Mutating a minibinder against a putative cysteine synthase from Sinorhizobium fredii

A binder at this site must cover exposed nonpolar side chains while also accommodating the amides, charged groups and free backbone atoms that lie among them. The surface is formed by helices and loops of a putative cysteine synthase from Sinorhizobium fredii, and the binder is a helical protein of 116 residues. All complexes described here are computed models, and the binding outcomes are predicted from them rather than measured.

Target sequence: MLHTTVTQLIGQTPVMSIDVPGRNATLVLKIEKNNPGGSMKDRMARSMVIAALQDGRLPPGGTIVESSSGNTGTGLALAALEFGLRFIAVVDHHAAPDKIRMMRALGAEIRYVEGDFREDEVAVVERQRLAAQLGAQLPGALFMNQSDNPANPEGYTGLVDELVAQLPDGIDAFVGCVGTGGSMTGISQRLKRNNPAVRTIAVEPAGSIVFGKPGHPYYQSGTGTPAGDEVGKVLDYGCIDEGVQVTDTQAFETARYIARRKGLLVGGSTGGAIYKALEFIGAGKLTGTVVTTVADGGEKYLGTIFDEEWMAKRRLLDPAIAAQLDGWLFGKARAA

Starting binder sequence: SPEELFRQAYKYLLMGRFEEALKILEEVVKINPDHPRALYNIAVVHFWQGNTEKSIETFERAIEVDPSNVLYWAWLAFLLYRTGRPEEARKVLEEGLQRFPESERLKELLERLKKE

In the starting model, binder Y10, L14 and M15 on helix 1 lie against the target helices carrying R46, A51, Q54, E154 and G158. On binder helix 3, Y40 and N41 hydrogen bond to the target at L53 and Q54, while F47 and W48 cover a nonpolar patch of target I50, L53 and F83. Binder helices 5 and 7 meet the target loops around P60 and G84. Each round mutates the current lead, initially this starting design, and is judged against it. Mutated positions always belong to the binder.

Round 1 changes V to N at position 44, and predicted binding is essentially unchanged. The valine, on helix 3, only grazes target Q54, and the asparagine does the same, its amide finding no steady hydrogen bond. Nearby, binder W75 gains contact with target L53 while binder N41 loses its packing against Q54. The starting design remains the current lead.

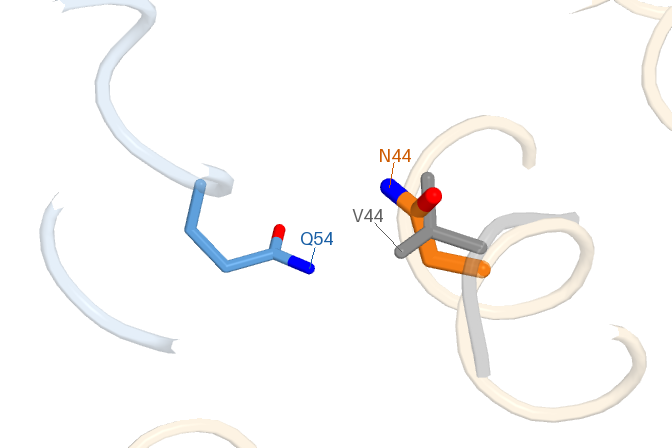
V to N at position 44 beside target Q54, with the old side chain in gray, the new one in orange and the target in blue. Dashes in these pictures mark polar contacts in a single prediction; the text counts only contacts that most of the models share.

Round 2 combines W to V at position 75, R to Y at position 82 and R to Y at position 105, and predicted binding is greatly reduced. In the current lead, binder W75 rests on target P60, binder R82 hydrogen bonds to the backbone of target L81, and binder R105 lies against target P59. The mutant cannot be placed reliably, so its contacts are unknown. Disturbing these neighboring supports together plausibly loosens this end of the interface, and the mutations are dropped.

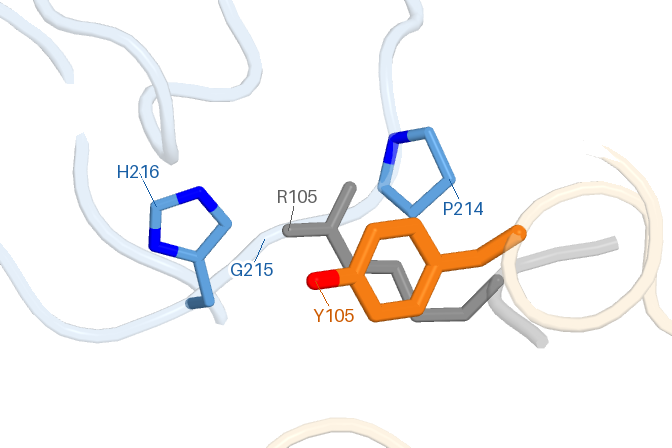
R to Y at position 105, with the old binder laid onto the new pose near target P214, G215 and H216.

Round 3 makes Y to F at position 40, W to M at position 75 and R to Y at position 105. Predicted affinity is far lower, again with no trustworthy placement. Phenylalanine lacks the hydroxyl with which binder Y40 can bond to the backbone of target L53, and methionine offers target P60 no flat ring. Either loss could matter, as could the change beside target P59. None is kept.

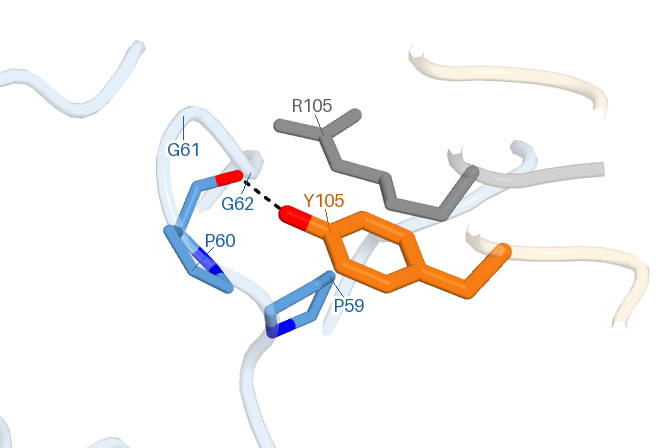
R to Y at position 105, shown with target P59, P60, G61 and G62.

Round 4 introduces I to R at position 24, I to E at position 31 and V to I at position 44, and predicted binding is improved. Positions 24 and 31, on helix 2, make no lasting target contact before or after, and I44 does not keep even the valine's light touch on target Q54. The contacts do not explain the gain, and no single mutation can be credited. All three enter the current lead.

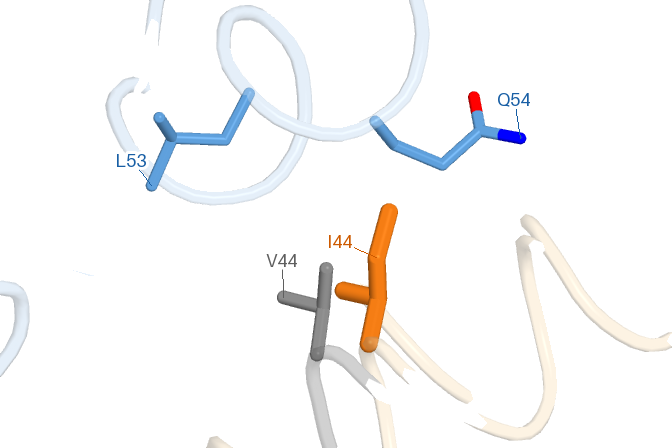
V to I at position 44, shown with target L53 and Q54.

In round 5, I to F at position 44 is predicted to strengthen binding. Where isoleucine makes no steady contact, the phenyl ring lies against target L53 and Q54. The longer side chain probably spans a gap and buries more of the target helix. F44 is carried forward.

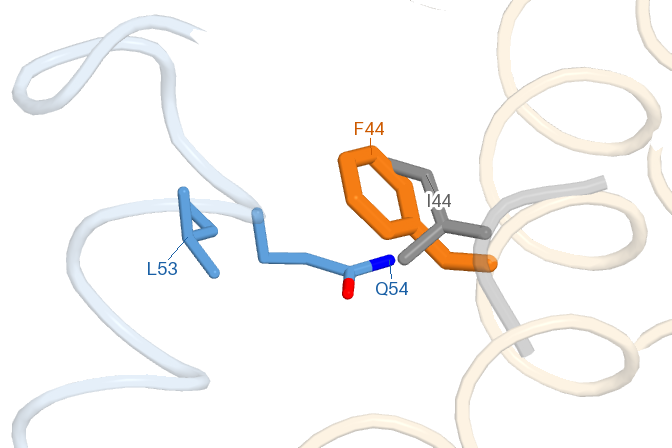
I to F at position 44, shown with target L53 and Q54.

Round 6 changes F to L at position 44, and the modelled interface improves. Leucine keeps the contact with target Q54 but gives up L53, so contacts alone do not account for the result. One possibility is that leucine reaches the target with less bulk than a ring, while suiting a helix better than valine, isoleucine or asparagine. The current lead now carries L44.

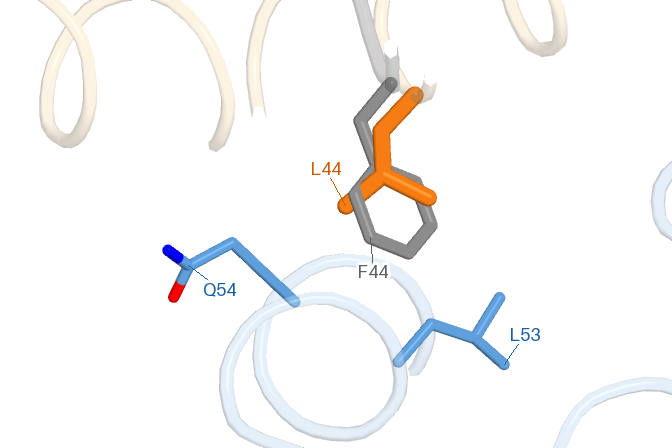
F to L at position 44, shown with target L53 and Q54.

Round 7 changes M to L at position 15, and predicted affinity is slightly lower. Both residues hydrogen bond through their backbone to target R46 and cover G158, but leucine touches target G155 in place of T157. Binder K11 gains a salt bridge to target E154, while the bridge from binder R17 to target D161 and the bond from binder N41 to target Q54 disappear. The branched side chain may seat helix 1 a little differently from flexible methionine. M15 stays.

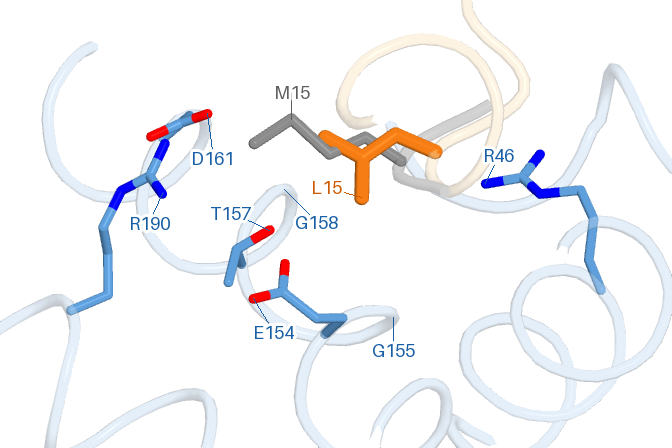
M to L at position 15 among target R46, E154, G155, T157, G158, D161 and R190.

In round 8, K to A at position 11 is predicted to be slightly helpful. The lysine, on helix 1, only brushes target E154, and alanine has no steady partner. Alanine favors a helix and removes a flexible positive charge from the neighborhood of target R190, either of which might explain the small gain. A11 joins the current lead.

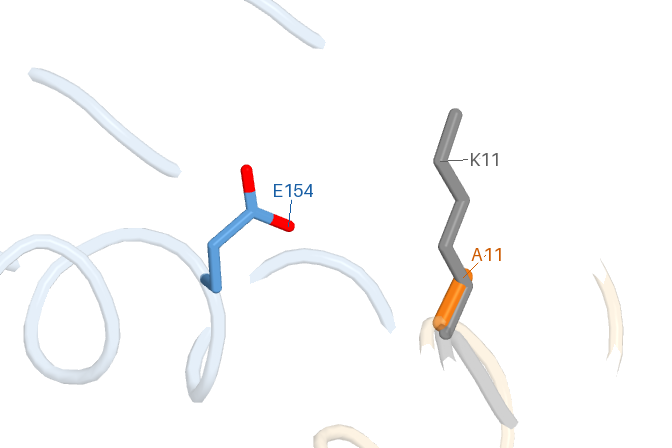
K to A at position 11, shown with target E154.

Round 9 pairs A to K at position 11 with F to Y at position 47, and predicted binding is reduced. The restored lysine sits near the like charge of target R190. Binder F47 rests against target F83, whereas tyrosine only skims E82, F83 and G84, and the hydrogen bonds from binder Y40 and N41 to target Q54 are lost. The added hydroxyl may fit this nonpolar contact poorly, although its effect is not isolated. Neither mutation is kept.

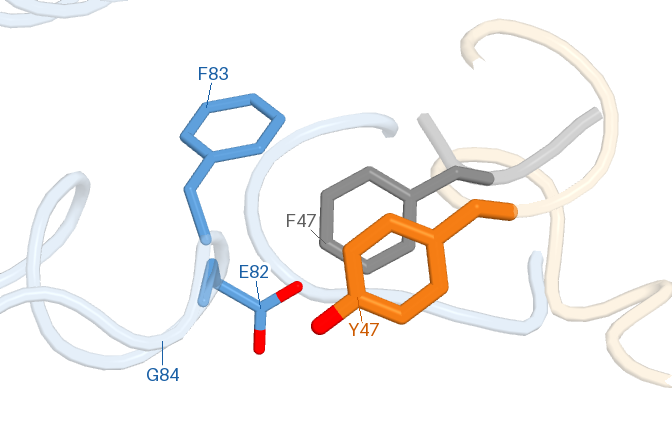
F to Y at position 47, shown with target E82, F83 and G84.

Round 10 makes A to K at position 11 and R to Q at position 82, a pair predicted to weaken binding. In the current lead, binder R82 hydrogen bonds to the backbone of target E82. Glutamine makes no steady contact, perhaps because it is too short, and the lysine also lacks a partner. Binder L14 loses contact with target S47 and E154, and the salt bridge to target D161 opens. The current lead stands.

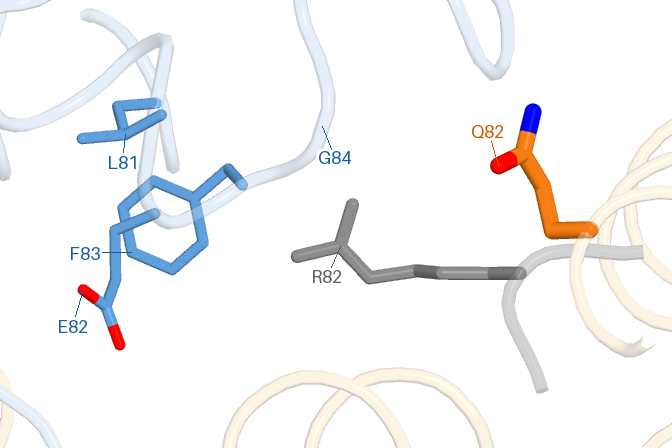
R to Q at position 82, shown with target L81, E82, F83 and G84.

Round 11 combines A to K at position 11, R to E at position 61 and R to E at position 90, and the modelled interface deteriorates. None of these positions touches the target steadily in either design, yet binder Y40 and N41 lose their hydrogen bonds to target Q54, and binder L44 loses its contact there. The charge reversals on helices 4 and 6 may act indirectly, but the cause is unclear. The set is discarded.

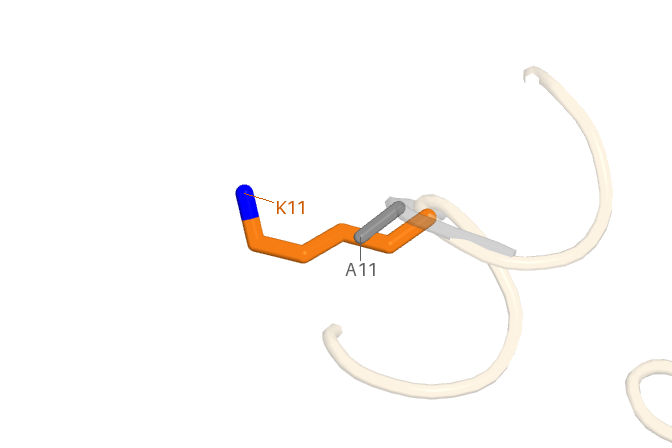
A to K at position 11, with no target residue close enough to be drawn.

Round 12 changes W to F at position 48, and predicted affinity is higher. In the current lead the tryptophan touches target I50 and F83. Phenylalanine keeps both and adds L53, although binder L71 loses contact with target G56. The smaller, wholly nonpolar ring probably settles more easily into this patch. F48 is carried forward.

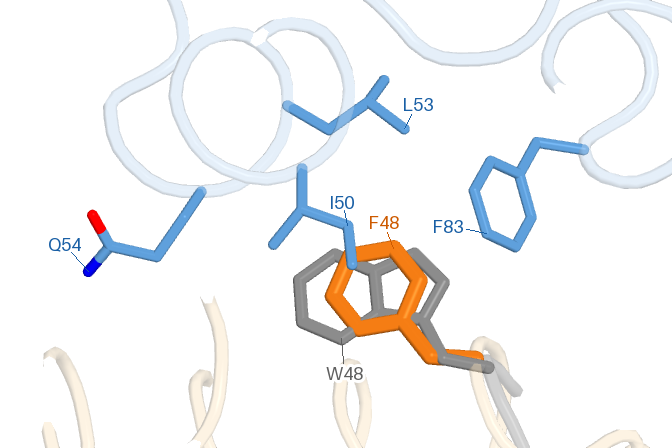
W to F at position 48, shown with target I50, L53, Q54 and F83.

Round 13 makes A to K at position 11, F to W at position 47 and F to W at position 48. Together they are predicted to be harmful. The tryptophans touch the same target residues as the phenylalanines, and the lysine forms a salt bridge with target E154. However, hydrogen bonds from binder Y40 and N41 to target Q54, and from binder Q49 to target T4, are lost. The larger rings may displace helix 3 from its polar partners. The current lead is retained.

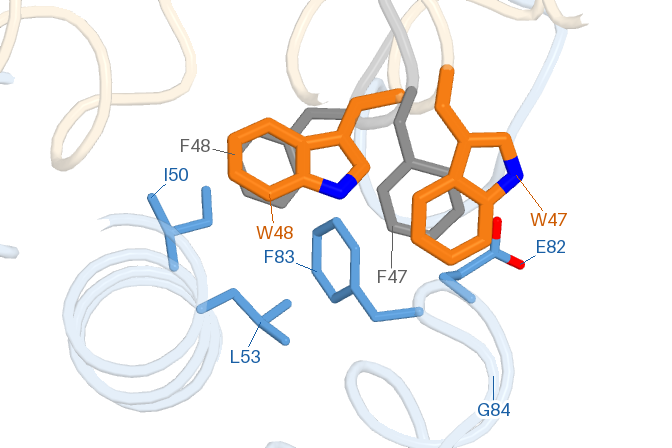
F to W at positions 47 and 48, shown with target I50, L53, E82, F83 and G84.

Round 14 combines A to K at position 11, F to W at position 48 and R to Y at position 112, and predicted binding is greatly reduced. The lysine pairs with target E154 and the tryptophan still covers the nonpolar patch. On helix 7, tyrosine loses the arginine's faint contact with target G61, while binder L44 and F47 part from target Q54 and F83. So faint a contact hardly explains the size of the drop, which may reflect a wider shift. The mutations are dropped.

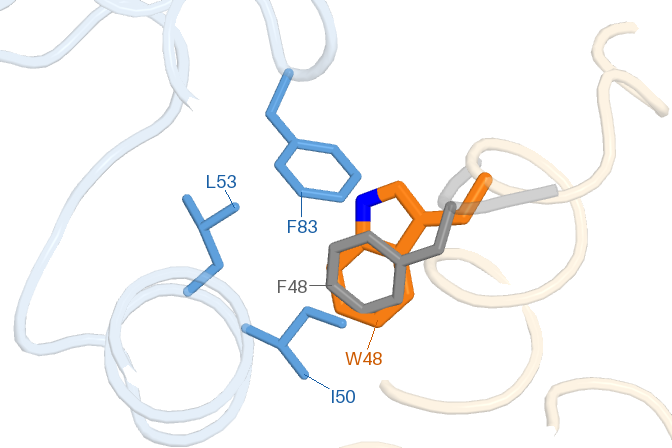
F to W at position 48, shown with target I50, L53 and F83.

In round 15, F to L at position 6, A to K at position 11 and F to W at position 48 give lower predicted affinity. Position 6 has no steady target contact with either side chain. The lysine again pairs with target E154 and the tryptophan keeps the phenylalanine's partners, but binder L14 loses target S47 and I50, and binder R82 loses its bond to the backbone of target E82. Undoing two earlier gains may be explanation enough, so the effect of L6 is unresolved. None is adopted.

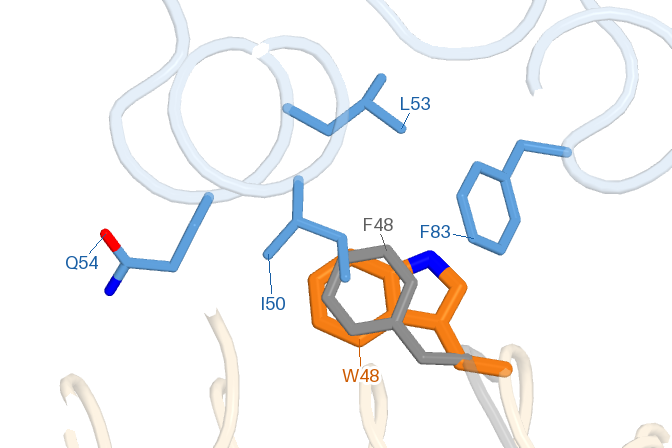
F to W at position 48, shown with target I50, L53, Q54 and F83.

Round 16 makes A to K at position 11, L to Y at position 14 and F to W at position 48, and the modelled interface deteriorates sharply. Binder L14 nestles among target S47, I50, A51 and E154. Tyrosine keeps I50 and A51 and hydrogen bonds to target Q54, but leaves S47 and E154. The lysine lies near target R190, and the tryptophan adds a contact with Q54. The drop exceeds those of rounds 13 and 15, which share both reversions, suggesting that tyrosine fits the leucine's space poorly. The current lead is unchanged.

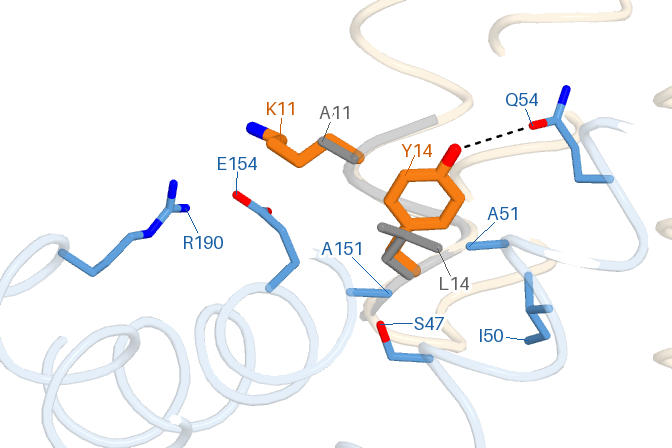
L to Y at position 14 and A to K at position 11, shown with target S47, I50, A51, Q54, A151, E154 and R190.

Round 17 combines Y to W at position 10, A to K at position 11 and F to W at position 48, and is predicted to weaken binding severely. Binder W10 keeps the tyrosine's contact with target Q54 and spreads onto A51, while binder L14 loses target I50 and A51 and the salt bridge to target D161 breaks. Position 48 keeps its partners, but binder K11 and R112 approach the like charges of target R190 and R86, respectively. The larger ring at position 10 may crowd out L14, though it is not tested alone. These mutations are also dropped.

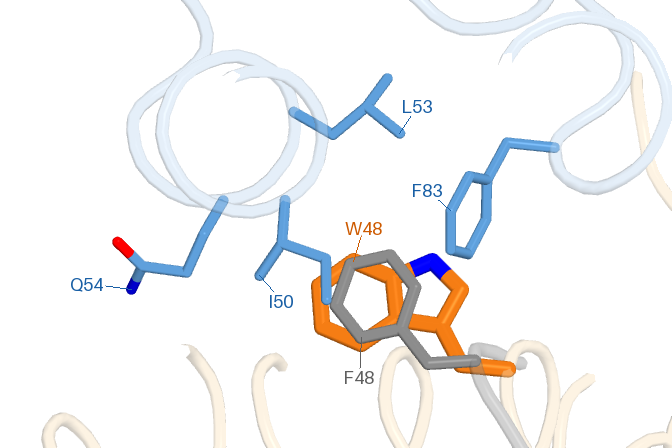
F to W at position 48, shown with target I50, L53, Q54 and F83.

The best design overall is the one from round 12, with a confidently modelled interface and predicted binding far better than at the start. It carries K to A at position 11, I to R at position 24, I to E at position 31, V to L at position 44 and W to F at position 48.

Final binder sequence: SPEELFRQAYAYLLMGRFEEALKRLEEVVKENPDHPRALYNIALVHFFQGNTEKSIETFERAIEVDPSNVLYWAWLAFLLYRTGRPEEARKVLEEGLQRFPESERLKELLERLKKE

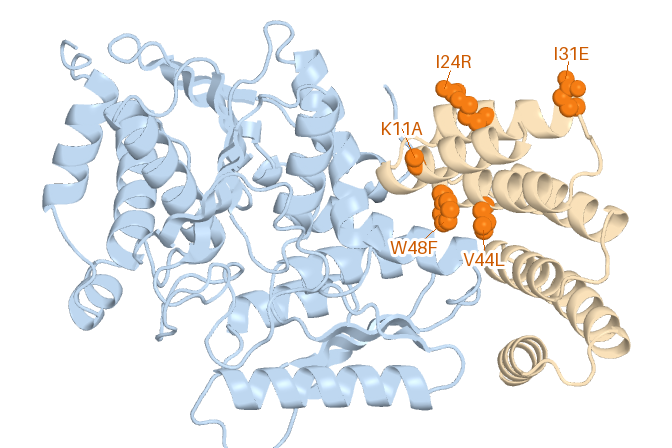
The whole final complex, with the target in pale blue, the binder in pale orange and side chains that differ from the start as orange spheres.

For this target, the predictions favor nonpolar side chains of moderate size at the center of the interface: phenylalanine at binder position 48 against target I50, L53 and F83, leucine at 44 against target Q54, and, less certainly, phenylalanine at 47 and leucine at 14. Methionine is slightly preferred to leucine at 15, and alanine to lysine at 11. Around this center, the favored model has binder Y10 against target Q54, hydrogen bonds from binder Y40 and N41 to the target at L53 and Q54, a salt bridge from binder R17 to target D161, and binder R82 reaching the backbone of target E82 and F83. The rings of binder W75 and F78 cover target P60, with binder R105 beside target P59.

The predictions disfavor tryptophan at position 48. On the weaker evidence of combined mutations, they also disfavor bulkier aromatic residues at 10 and 14, tyrosine at 47 or 112, a shorter side chain at 82, charge reversals at 61 and 90, and replacing W75 and R105 together. A new contact or salt bridge does not ensure better predicted binding, particularly when it comes with the loss of packing by binder L14 or of hydrogen bonds to target Q54.